# Antibody recognition of a DUF1871 domain-containing protein

The target is a DUF1871 domain-containing protein from Cerasibacillus, or possibly one domain of it: MINKIATDIVKRHIDRWDPFDLLYLGAPDDEYDTEVEMIVKEFSRIQNENDLAEIIQDTFNKMFGTEQFTNEKCQPIALLIWQDILKAKK

The starting antibody Fv, with heavy chain (HC) and light chain (LC) each numbered sequentially, is: VH: EVQLVESGGGVVQPGGSLRLSCVASGFTIRIALINWVRQAPGKGLEWVAFVFVASSVKYYAESVRGRFTISRDDSKNTVFLQMDSLRPEDTAIYYCAKFIPRFFAPDDDENGHHWGQGTLVTVSS VL: QSALTQPASVSGSPGQSITISCTGTTSDVGDLDRVSWYQQHPGKAPKAIIFDVSIRPSGISNRFSGSKFGNTASLTISGLQAEDEADYYCAALLPGQFFLFGGGTKVTVL

Folding the sequences together gives this model.
């Protein structure tokens, strides 16, 4: 249940974030689902939005073969996700 | 230094084929949207196609769909445009251009919208 | 596919400000927030000068500014200089419709 709730929250935010404009341009709605799953797998070690930002950064850099995701660039989306995660834990 | 260099243009008869190359340097093409844009002599710019290299997402203008195909060689940081069934209206300078997704512009040191010098394709009898 | 409308030409004297419009069709209303502007001198490749309506890439003079109202994006060149004489194109990144260019505007410095 928590993993399903976390997956739904992360997917909603990552798809809206759409950092490569791919969903905007018409890519299928499962474009980022692999990255979402990788992020959710790390949730047990996340204590705050900064930990989540590092996981998002590492996931996207690894999956797309780049170093252009930085912690600073990932902080805004991590904050939005983490706030919804905290609300769901109530 | 970010650079894009096109090559492979030339003169060809209608119905012929050409393969254009776009060699990138100074950045990794995997997360860029690499575009082909053409300009007929004395005319404006027309978008032709793009590819997002990392996921192989490709789109084509209706005027070239089914005739043009994008491919890539990541080991050479190169995108190709295979142009088949060429028509006189395909005559143009073909530019390769890096488009920067909103998320990375303008805060990325390697992100700018960069264009190559262009390569001329002439389709005539 | 000429979906974006630009004036064919605009002229001004050195030191003046000029504005170039880029108007979408009814189906493009609300989507012109992803508009870019390109400058092209004769015989040269286009050069990006504005992205996302109003963002200047590094190295672009602050004399260039962009704005949007309704379905019209605008490029303003202040302090017009001789080297600003060129062709200017708008382009829009439209959802599900890819990239569309305007027809281009020739800027003449008198």
């Amino acid at each position: 249940m928590i993993n399903k709730i976390a997956t739904d929250i992360v997917k909603r935010h990552i798809d809206r974030w759409d950092p490569f404009d791919l969903l905007y341009l018409g890519a299928p709605d499962d474009e980022y689902d692999t990255e979402v799953e990788m992020i959710v797998k790390e949730f047990s070690r996340i204590q705050n939005e900064n930990d989540l930002a590092e996981i998002i950064q590492d996931t996207f850099n690894k999956m797309f073969g780049t170093e252009q995701f930085t912690n600073e660039k990932c902080q805004p989306i991590a904050l939005l996700i983490w706030q919804d995660i905290l609300k769901a834990k109530k | 230094e970010v650079q894009l260099v096109e090559s492979g243009g030339g003169v060809v008869q209608p119905g012929g084929s050409l393969r254009l190359s776009c060699v990138a340097s100074g950045f990794t093409i995997r997360i860029a949207l690499i575009n082909w844009v053409r300009q007929a002599p004395g005319k404006g710019l027309e978008w032709v196609a793009f590819v997002f290299v990392a996921s192989s997402v490709k789109y084509y203008a209706e005027s070239v769909r089914g005739r043009f195909t994008i491919s890539r060689d990541d080991s050479k940081n190169t995108v190709f445009l295979q142009m088949d069934s060429l028509r006189p209206e395909d005559t143009a300078i073909y530019y390769c251009a890096k488009f920067i997704p909103r998320f990375f512009a303008p805060d990325d040191d390697e992100n700018g919208h960069h264009w190559g010098q262009g390569t001329l394709v002439t389709v005539s009898s | 596919q000429s979906a974006l409308t630009q004036p064919a030409s605009v002229s001004g004297s050195p030191g003046q400000s000029i504005t170039i419009s880029c108007t979408g069709t009814t189906s493009d209303v609300g989507d012109l927030d992803r508009v870019s502007w390109y400058q092209q001198h004769p015989g040269k490749a286009p050069k990006a000068i504005i992205f996302d309506v109003s963002i200047r890439p590094s190295g672009i003079s602050n004399r260039f500014s962009g704005s949007k109202f309704g379905n019209t994006a605008s490029l303003t060149i202040s302090g017009l200089q001789a080297e600003d004489e060129a062709d200017y194109y708008c382009a829009a990144l439209l959802p599900g419709q890819f990239f569309l260019f305007g027809g281009g505007t020739k800027v003449t410095v008198l």

All structures and binding outcomes here come from computation, and none has been measured.

## Trial 1: HC Phe50Asn

HC Phe50Asn is predicted to weaken binding, so the starting design remains the current lead. In CDR-H2, the phenylalanine rests against target Leu25, whereas asparagine makes no lasting contact. LC Phe98 picks up the leucine, but hydrogen bonds to the backbone of target Phe64 and Tyr24 disappear elsewhere. A small polar amide is probably a poor replacement for a ring beside this hydrophobic side chain.

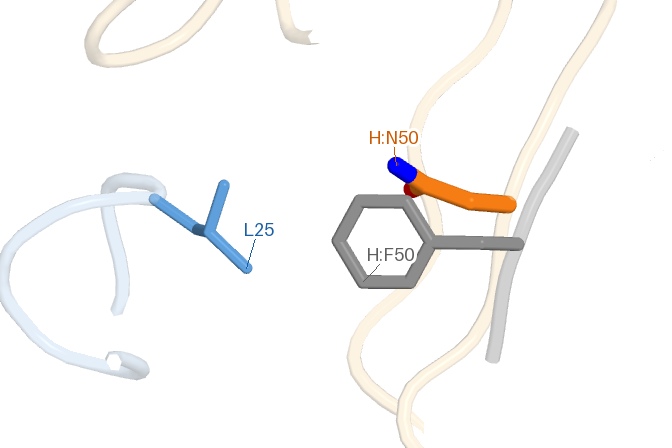
HC Phe50Asn beside target Leu25, with the old side chain in gray, the new one in orange and target residues in blue. Here and below, any dashes link polar atoms that lie close in one sampled model; the text counts only contacts that most of the models share.

## Trial 2: HC Phe103Ser

With HC Phe103Ser, the antibody is predicted to bind worse, and the mutation is dropped. This CDR-H3 ring lies against target Trp17, Pro19, Phe69 and Lys73, a largely nonpolar patch that serine is too small to cover. The variant cannot be placed reliably on the target, which suggests that the ring helps anchor the complex.

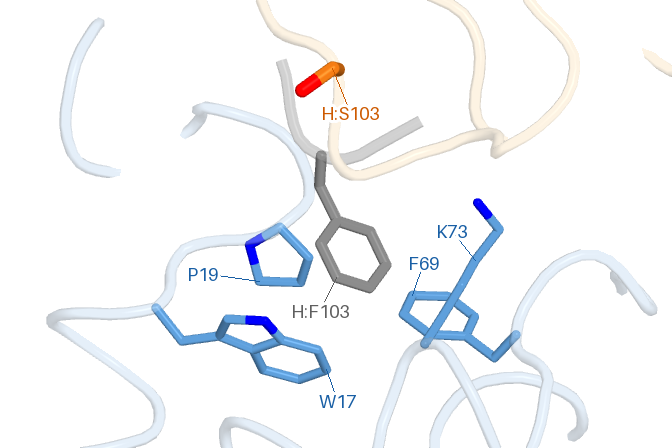
HC Phe103Ser, laid onto the earlier design's pose, with target Trp17, Pro19, Phe69 and Lys73.

## Trial 3: HC Ser55Asp + HC Asp107Gln

HC Ser55Asp + HC Asp107Gln leaves predicted binding about the same, and neither is kept. In CDR-H2, a serine that hydrogen-bonds to target Glu31 becomes a negative charge close to that glutamate. In CDR-H3, the aspartate's contact with target Lys73 fades to a graze with glutamine. Both changes look unfavorable, so the tolerance hints that these polar contacts contribute little.

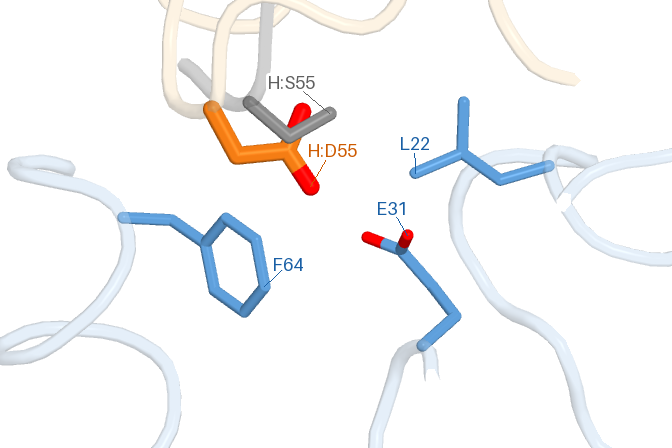
HC Ser55Asp with target Leu22, Glu31 and Phe64.

## Trial 4: HC Phe103Gly

HC Phe103Gly is predicted to weaken binding and is discarded. Glycine offers no side chain to target Trp17, Pro19, Phe69 and Lys73, and it makes the loop more flexible. As with serine, the position of the antibody becomes uncertain. The likeliest common cause is the missing ring.

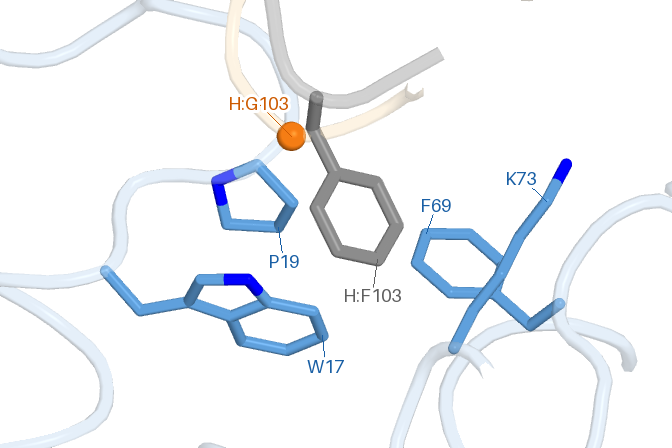
HC Phe103Gly with target Trp17, Pro19, Phe69 and Lys73.

## Trial 5: HC Asp107Ser + LC Leu93Phe

Predicted binding is essentially unchanged by HC Asp107Ser + LC Leu93Phe, so the current lead stays. Serine lets go of target Lys73. In CDR-L3, phenylalanine retains the leucine's contact with target Leu25 and its backbone hydrogen bond to target Tyr24, but no longer packs against that tyrosine. A bond made by the main chain can survive a side-chain swap, which may explain some of the tolerance.

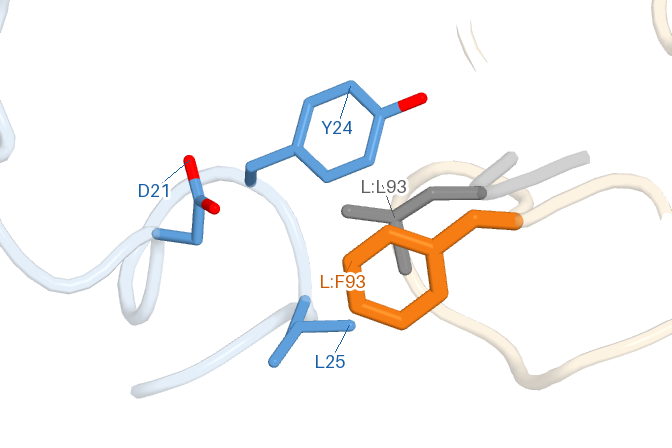
LC Leu93Phe with target Asp21, Tyr24 and Leu25.

## Trial 6: HC Leu33Trp

HC Leu33Trp is predicted to strengthen binding, and the variant becomes the current lead. The CDR-H1 leucine touches only target Leu25. Tryptophan instead lies against target Asp21 and hydrogen-bonds to the backbone of target Phe20, while LC Phe98 takes up Leu25. The indole probably suits this loop because it combines a broad packing surface with an NH donor, which leucine's side chain lacks.

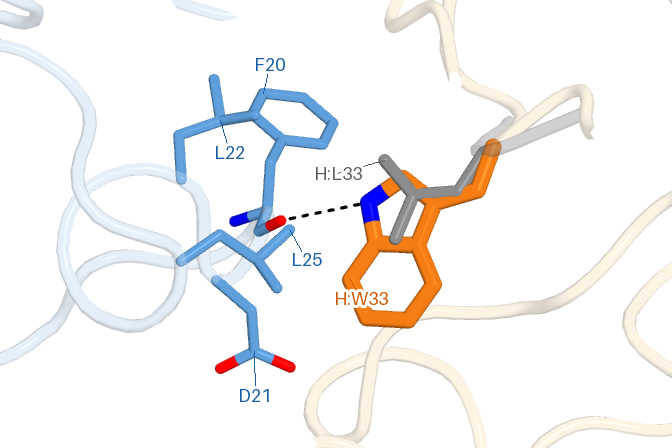
HC Leu33Trp with target Phe20, Asp21, Leu22 and Leu25.

## Trial 7: HC Ile31Ser + HC Tyr59Phe

The variant carrying HC Ile31Ser + HC Tyr59Phe is predicted to bind better, and both mutations are carried forward. In CDR-H1, isoleucine contacts target Phe20, Phe64, Thr66 and Gln68, but serine keeps only Phe64. Neighboring HC Arg30 also loses its hydrogen bond to the Phe64 backbone.

In CDR-H2, removing the tyrosine hydroxyl trades a hydrogen bond to the backbone of target Ala27 for packing against target Leu25 and Gly26. A closer nonpolar fit may outweigh the losses, although this trial cannot divide the credit.

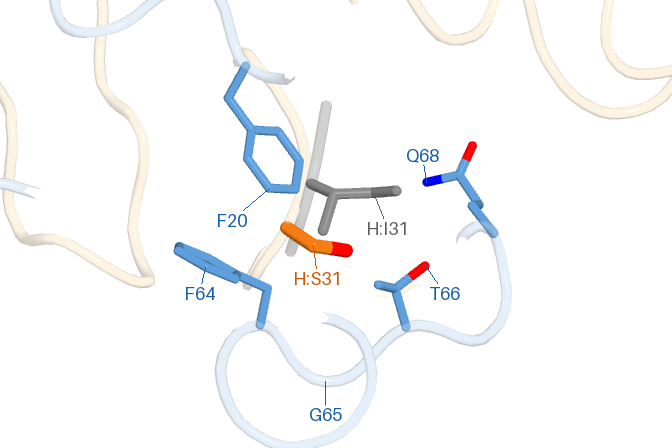
HC Ile31Ser with target Phe20, Phe64, Gly65, Thr66 and Gln68.

## Trial 8: HC Phe59Trp + LC Arg34Phe

HC Phe59Trp + LC Arg34Phe is predicted to weaken binding, and the pair is set aside. Tryptophan preserves the contacts with target Leu25 and Gly26 and extends to Ala27. In CDR-L1, arginine forms a salt bridge with target Asp21 and leans on target Tyr24, and phenylalanine does neither. The backbone of HC Arg102 gains a hydrogen bond to Asp21. Losing the arginine's interactions is the more evident cost, though the bulkier tryptophan could contribute.

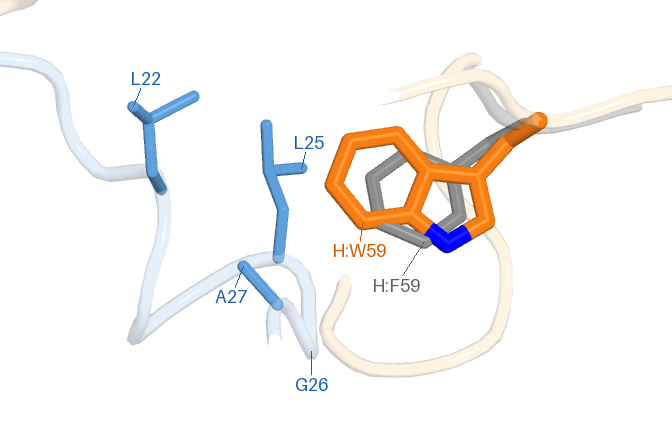
HC Phe59Trp with target Leu22, Leu25, Gly26 and Ala27.

## Trial 9: HC Ser55Arg

HC Ser55Arg makes no clear difference to predicted binding and is not adopted. Where serine simply hydrogen-bonds to target Glu31, arginine forms salt bridges with Glu31 and Glu35, bonds to the Glu31 backbone and reaches target Phe64. HC Ser31 loses Phe64, while HC Phe104 gains target Lys73 and LC Arg34 settles against target Asp21. The new charge pairs may only repay the cost of desolvating and ordering a long side chain.

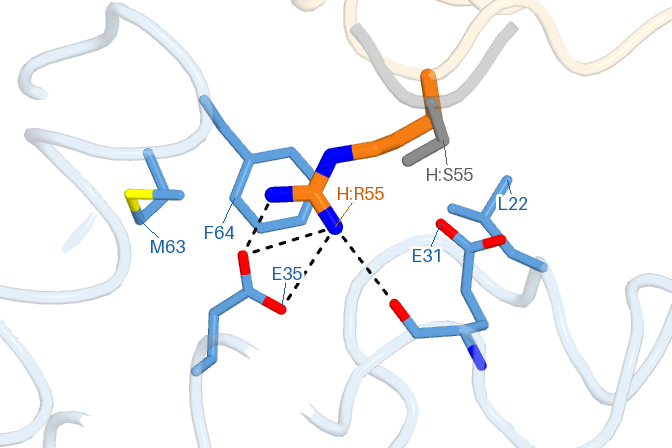
HC Ser55Arg with target Leu22, Glu31, Glu35, Met63 and Phe64.

## Trial 10: HC Asn111Ser + LC Arg34Thr

With HC Asn111Ser + LC Arg34Thr, the antibody is predicted to bind worse, so the current lead stands. In CDR-H3, serine gives up only a faint contact with target Gln68. Threonine gives up both the salt bridge to target Asp21 and the contact with target Tyr24, although HC Arg102 now pairs with Asp21. The decline shared with trial 8 points to LC Arg34, but neither trial isolates it.

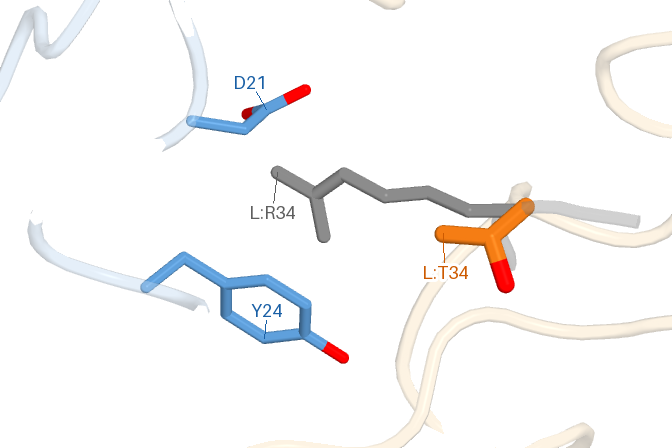
LC Arg34Thr with target Asp21 and Tyr24.

## Trial 11: LC Leu94Ser

LC Leu94Ser is predicted to weaken binding and is not retained. This CDR-L3 leucine only brushes target Tyr24 and Leu25, and serine still brushes Tyr24. The heavy chain even gains contacts with target Asp21, Phe64 and Thr66. The contacts do not explain the result, though leucine may help shape the loop.

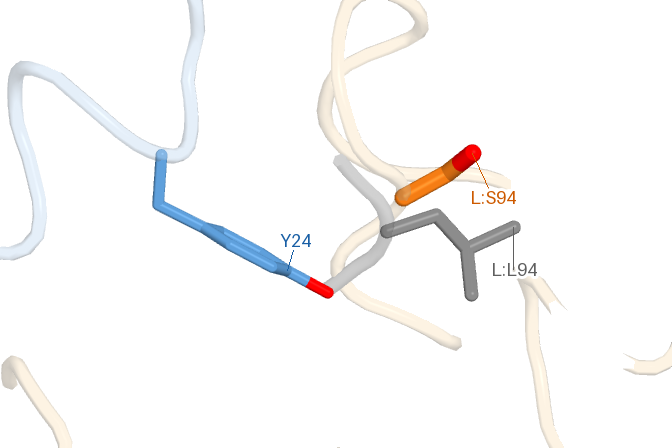
LC Leu94Ser beside target Tyr24.

## Trial 12: HC Arg102Tyr + HC Asp107Asn

The HC Arg102Tyr + HC Asp107Asn variant is predicted to bind worse, and both are dropped. Arginine and tyrosine alike only skim target Asp21, and asparagine loses a marginal contact with target Lys73. Elsewhere, HC Arg30 gains target Phe64 and HC Phe104 gains Lys73. These small shifts leave the decline unexplained. Since position 107 has tolerated other neutral residues, removing a positive charge near Asp21 is a possible cause.

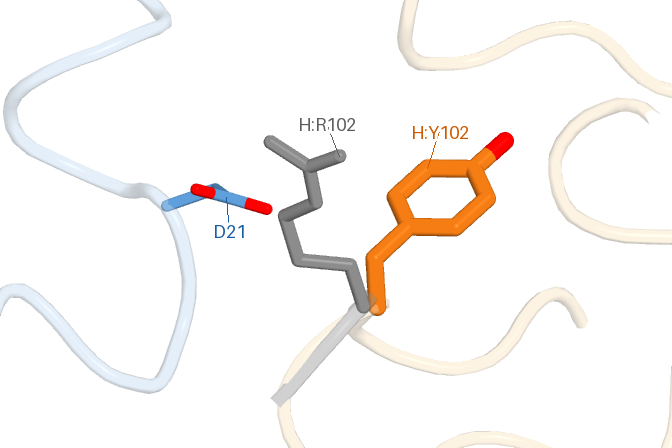
HC Arg102Tyr beside target Asp21.

## Trial 13: LC Gly96Tyr

LC Gly96Tyr is predicted to strengthen binding and joins the current lead. Glycine at this CDR-L3 position hardly reaches target Leu25. Tyrosine forms a hydrogen bond from its own backbone to that of Leu25 and rests against target Gly26, while HC Ser31 gains target Phe20. Gly26 has no side chain to obstruct an approach, and replacing the antibody's glycine may also steady the loop for backbone pairing.

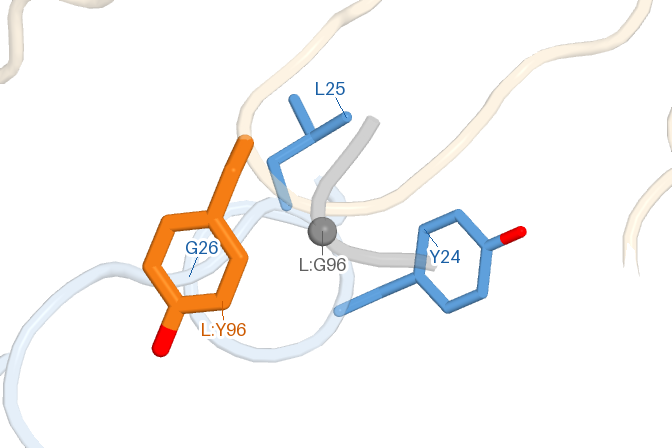
LC Gly96Tyr with target Tyr24, Leu25 and Gly26.

## Trial 14: HC Ser55Arg

On the current lead, which now carries LC Tyr96, HC Ser55Arg is predicted to weaken binding and is left out. Arginine again replaces serine's hydrogen bond with salt bridges to target Glu31 and Glu35, a bond to the Glu31 backbone and contact with target Phe64. This time HC Ser31 loses both target Phe20 and Phe64, and HC Trp33 loses target Leu25. Accommodating arginine appears to disturb more packing here than in trial 9, so its effect seems to depend on the surrounding design.

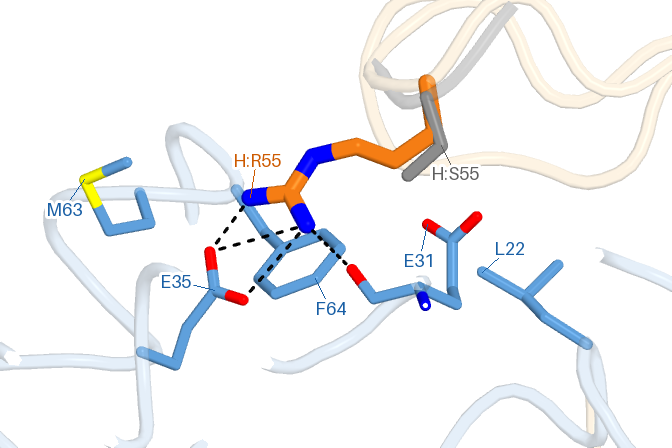
HC Ser55Arg with target Leu22, Glu31, Glu35, Met63 and Phe64.

## Trial 15: HC Phe59Tyr

Restoring the original residue with HC Phe59Tyr is predicted to weaken binding, so phenylalanine stays. Tyrosine hydrogen-bonds to the backbone of target Gly26 and Ala27 but gives up the packing against Leu25 and Gly26. HC Val57 also loses Ala27, while the HC Arg102 backbone bonds to target Asp21. Satisfying the hydroxyl may draw the ring away from a better nonpolar fit. This reversal suggests that Phe59 contributes to the gain in trial 7.

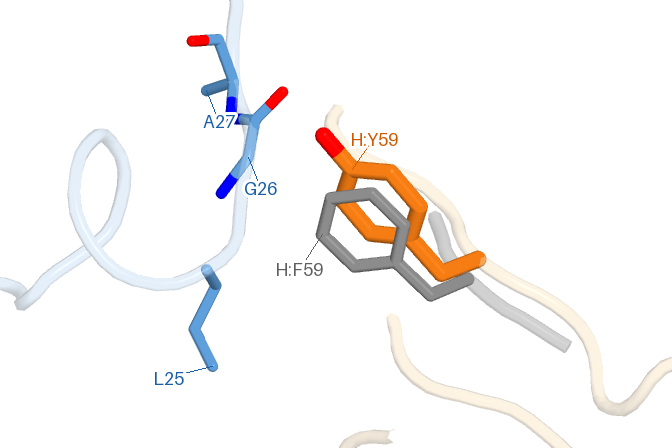
HC Phe59Tyr with target Leu25, Gly26 and Ala27.

## Trial 16: HC Arg30Gln + HC Phe52Tyr

HC Arg30Gln + HC Phe52Tyr is predicted to weaken binding sharply, and neither is kept. In CDR-H1, arginine grazes target Met63 and Phe64, and glutamine grazes Phe64 and Gly65. Either CDR-H2 ring sits against target Phe20, Leu22 and Phe64. HC Ser31 loses both phenylalanines, while the HC Arg102 backbone bonds to target Asp21. Forcing a hydroxyl into a hydrophobic cluster could be costly, but the contacts hardly account for so large a decline, and the mutations are not tested separately.

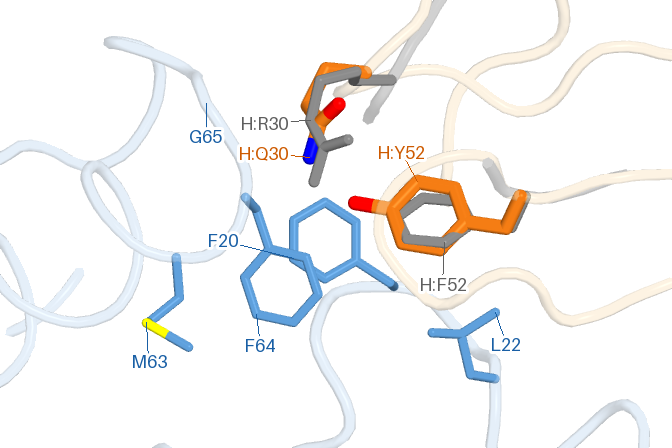
HC Phe52Tyr + HC Arg30Gln with target Phe20, Leu22, Met63, Phe64 and Gly65.

## Trial 17: HC Phe99Gly

Predicted binding holds roughly steady with HC Phe99Gly, and the current lead is unchanged. Neither residue at this CDR-H3 position makes a persistent contact with the target. HC Trp33 loses its packing against target Phe20, and the HC Arg102 backbone gains a hydrogen bond to target Asp21. Unlike HC Phe103, this ring seems dispensable, presumably because it covers no target surface.

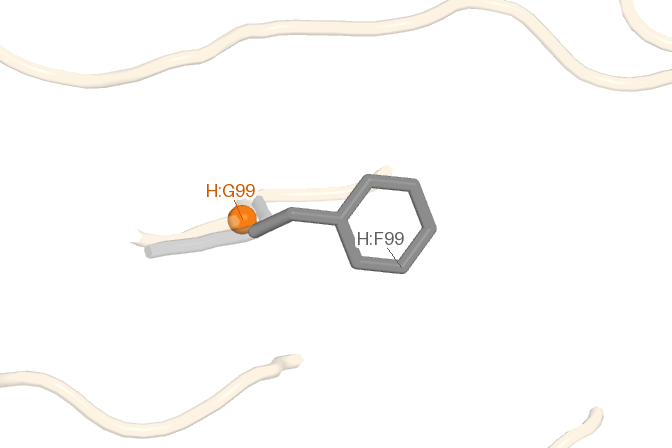
HC Phe99Gly, with no target residue close enough to be drawn.

## The final design and what the target wants

The best design is the one from trial 13, carrying HC Ile31Ser + HC Leu33Trp + HC Tyr59Phe + LC Gly96Tyr. It is predicted to bind far better than the start, and its interface is modelled with confidence.

Its sequence is: VH: EVQLVESGGGVVQPGGSLRLSCVASGFTIRSAWINWVRQAPGKGLEWVAFVFVASSVKFYAESVRGRFTISRDDSKNTVFLQMDSLRPEDTAIYYCAKFIPRFFAPDDDENGHHWGQGTLVTVSS VL: QSALTQPASVSGSPGQSITISCTGTTSDVGDLDRVSWYQQHPGKAPKAIIFDVSIRPSGISNRFSGSKFGNTASLTISGLQAEDEADYYCAALLPYQFFLFGGGTKVTVL

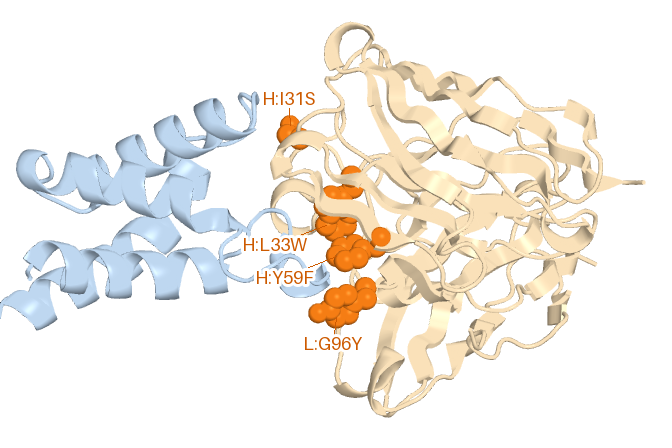
The whole final complex, with the target in pale blue, the antibody in pale orange and side chains that differ from the start as orange spheres.

The predictions favor aromatic coverage of the target's nonpolar patches. HC Phe103 covers target Trp17, Pro19, Phe69 and Lys73, with HC Phe104 alongside, and HC Phe52 meets target Phe20, Leu22 and Phe64. Around target Leu25 and Gly26, they favor phenylalanine at HC 50 and 59 and tyrosine at LC 96. Tryptophan at HC 33 adds both packing and a hydrogen bond to the target's Phe20 backbone.

The most useful charge appears to be LC Arg34, paired with target Asp21, although that evidence comes from double mutations. Serine suffices at HC 31 and 55, and HC 99 and 107 look permissive.

The predictions argue against shrinking HC Phe50, HC Phe103 or LC Leu94, against a ring hydroxyl at HC 59 and possibly HC 52, and tentatively against replacing HC Arg102. Extra salt bridges to target Glu31 and Glu35 bring no predicted gain, and new polar contacts are best avoided where they displace close packing.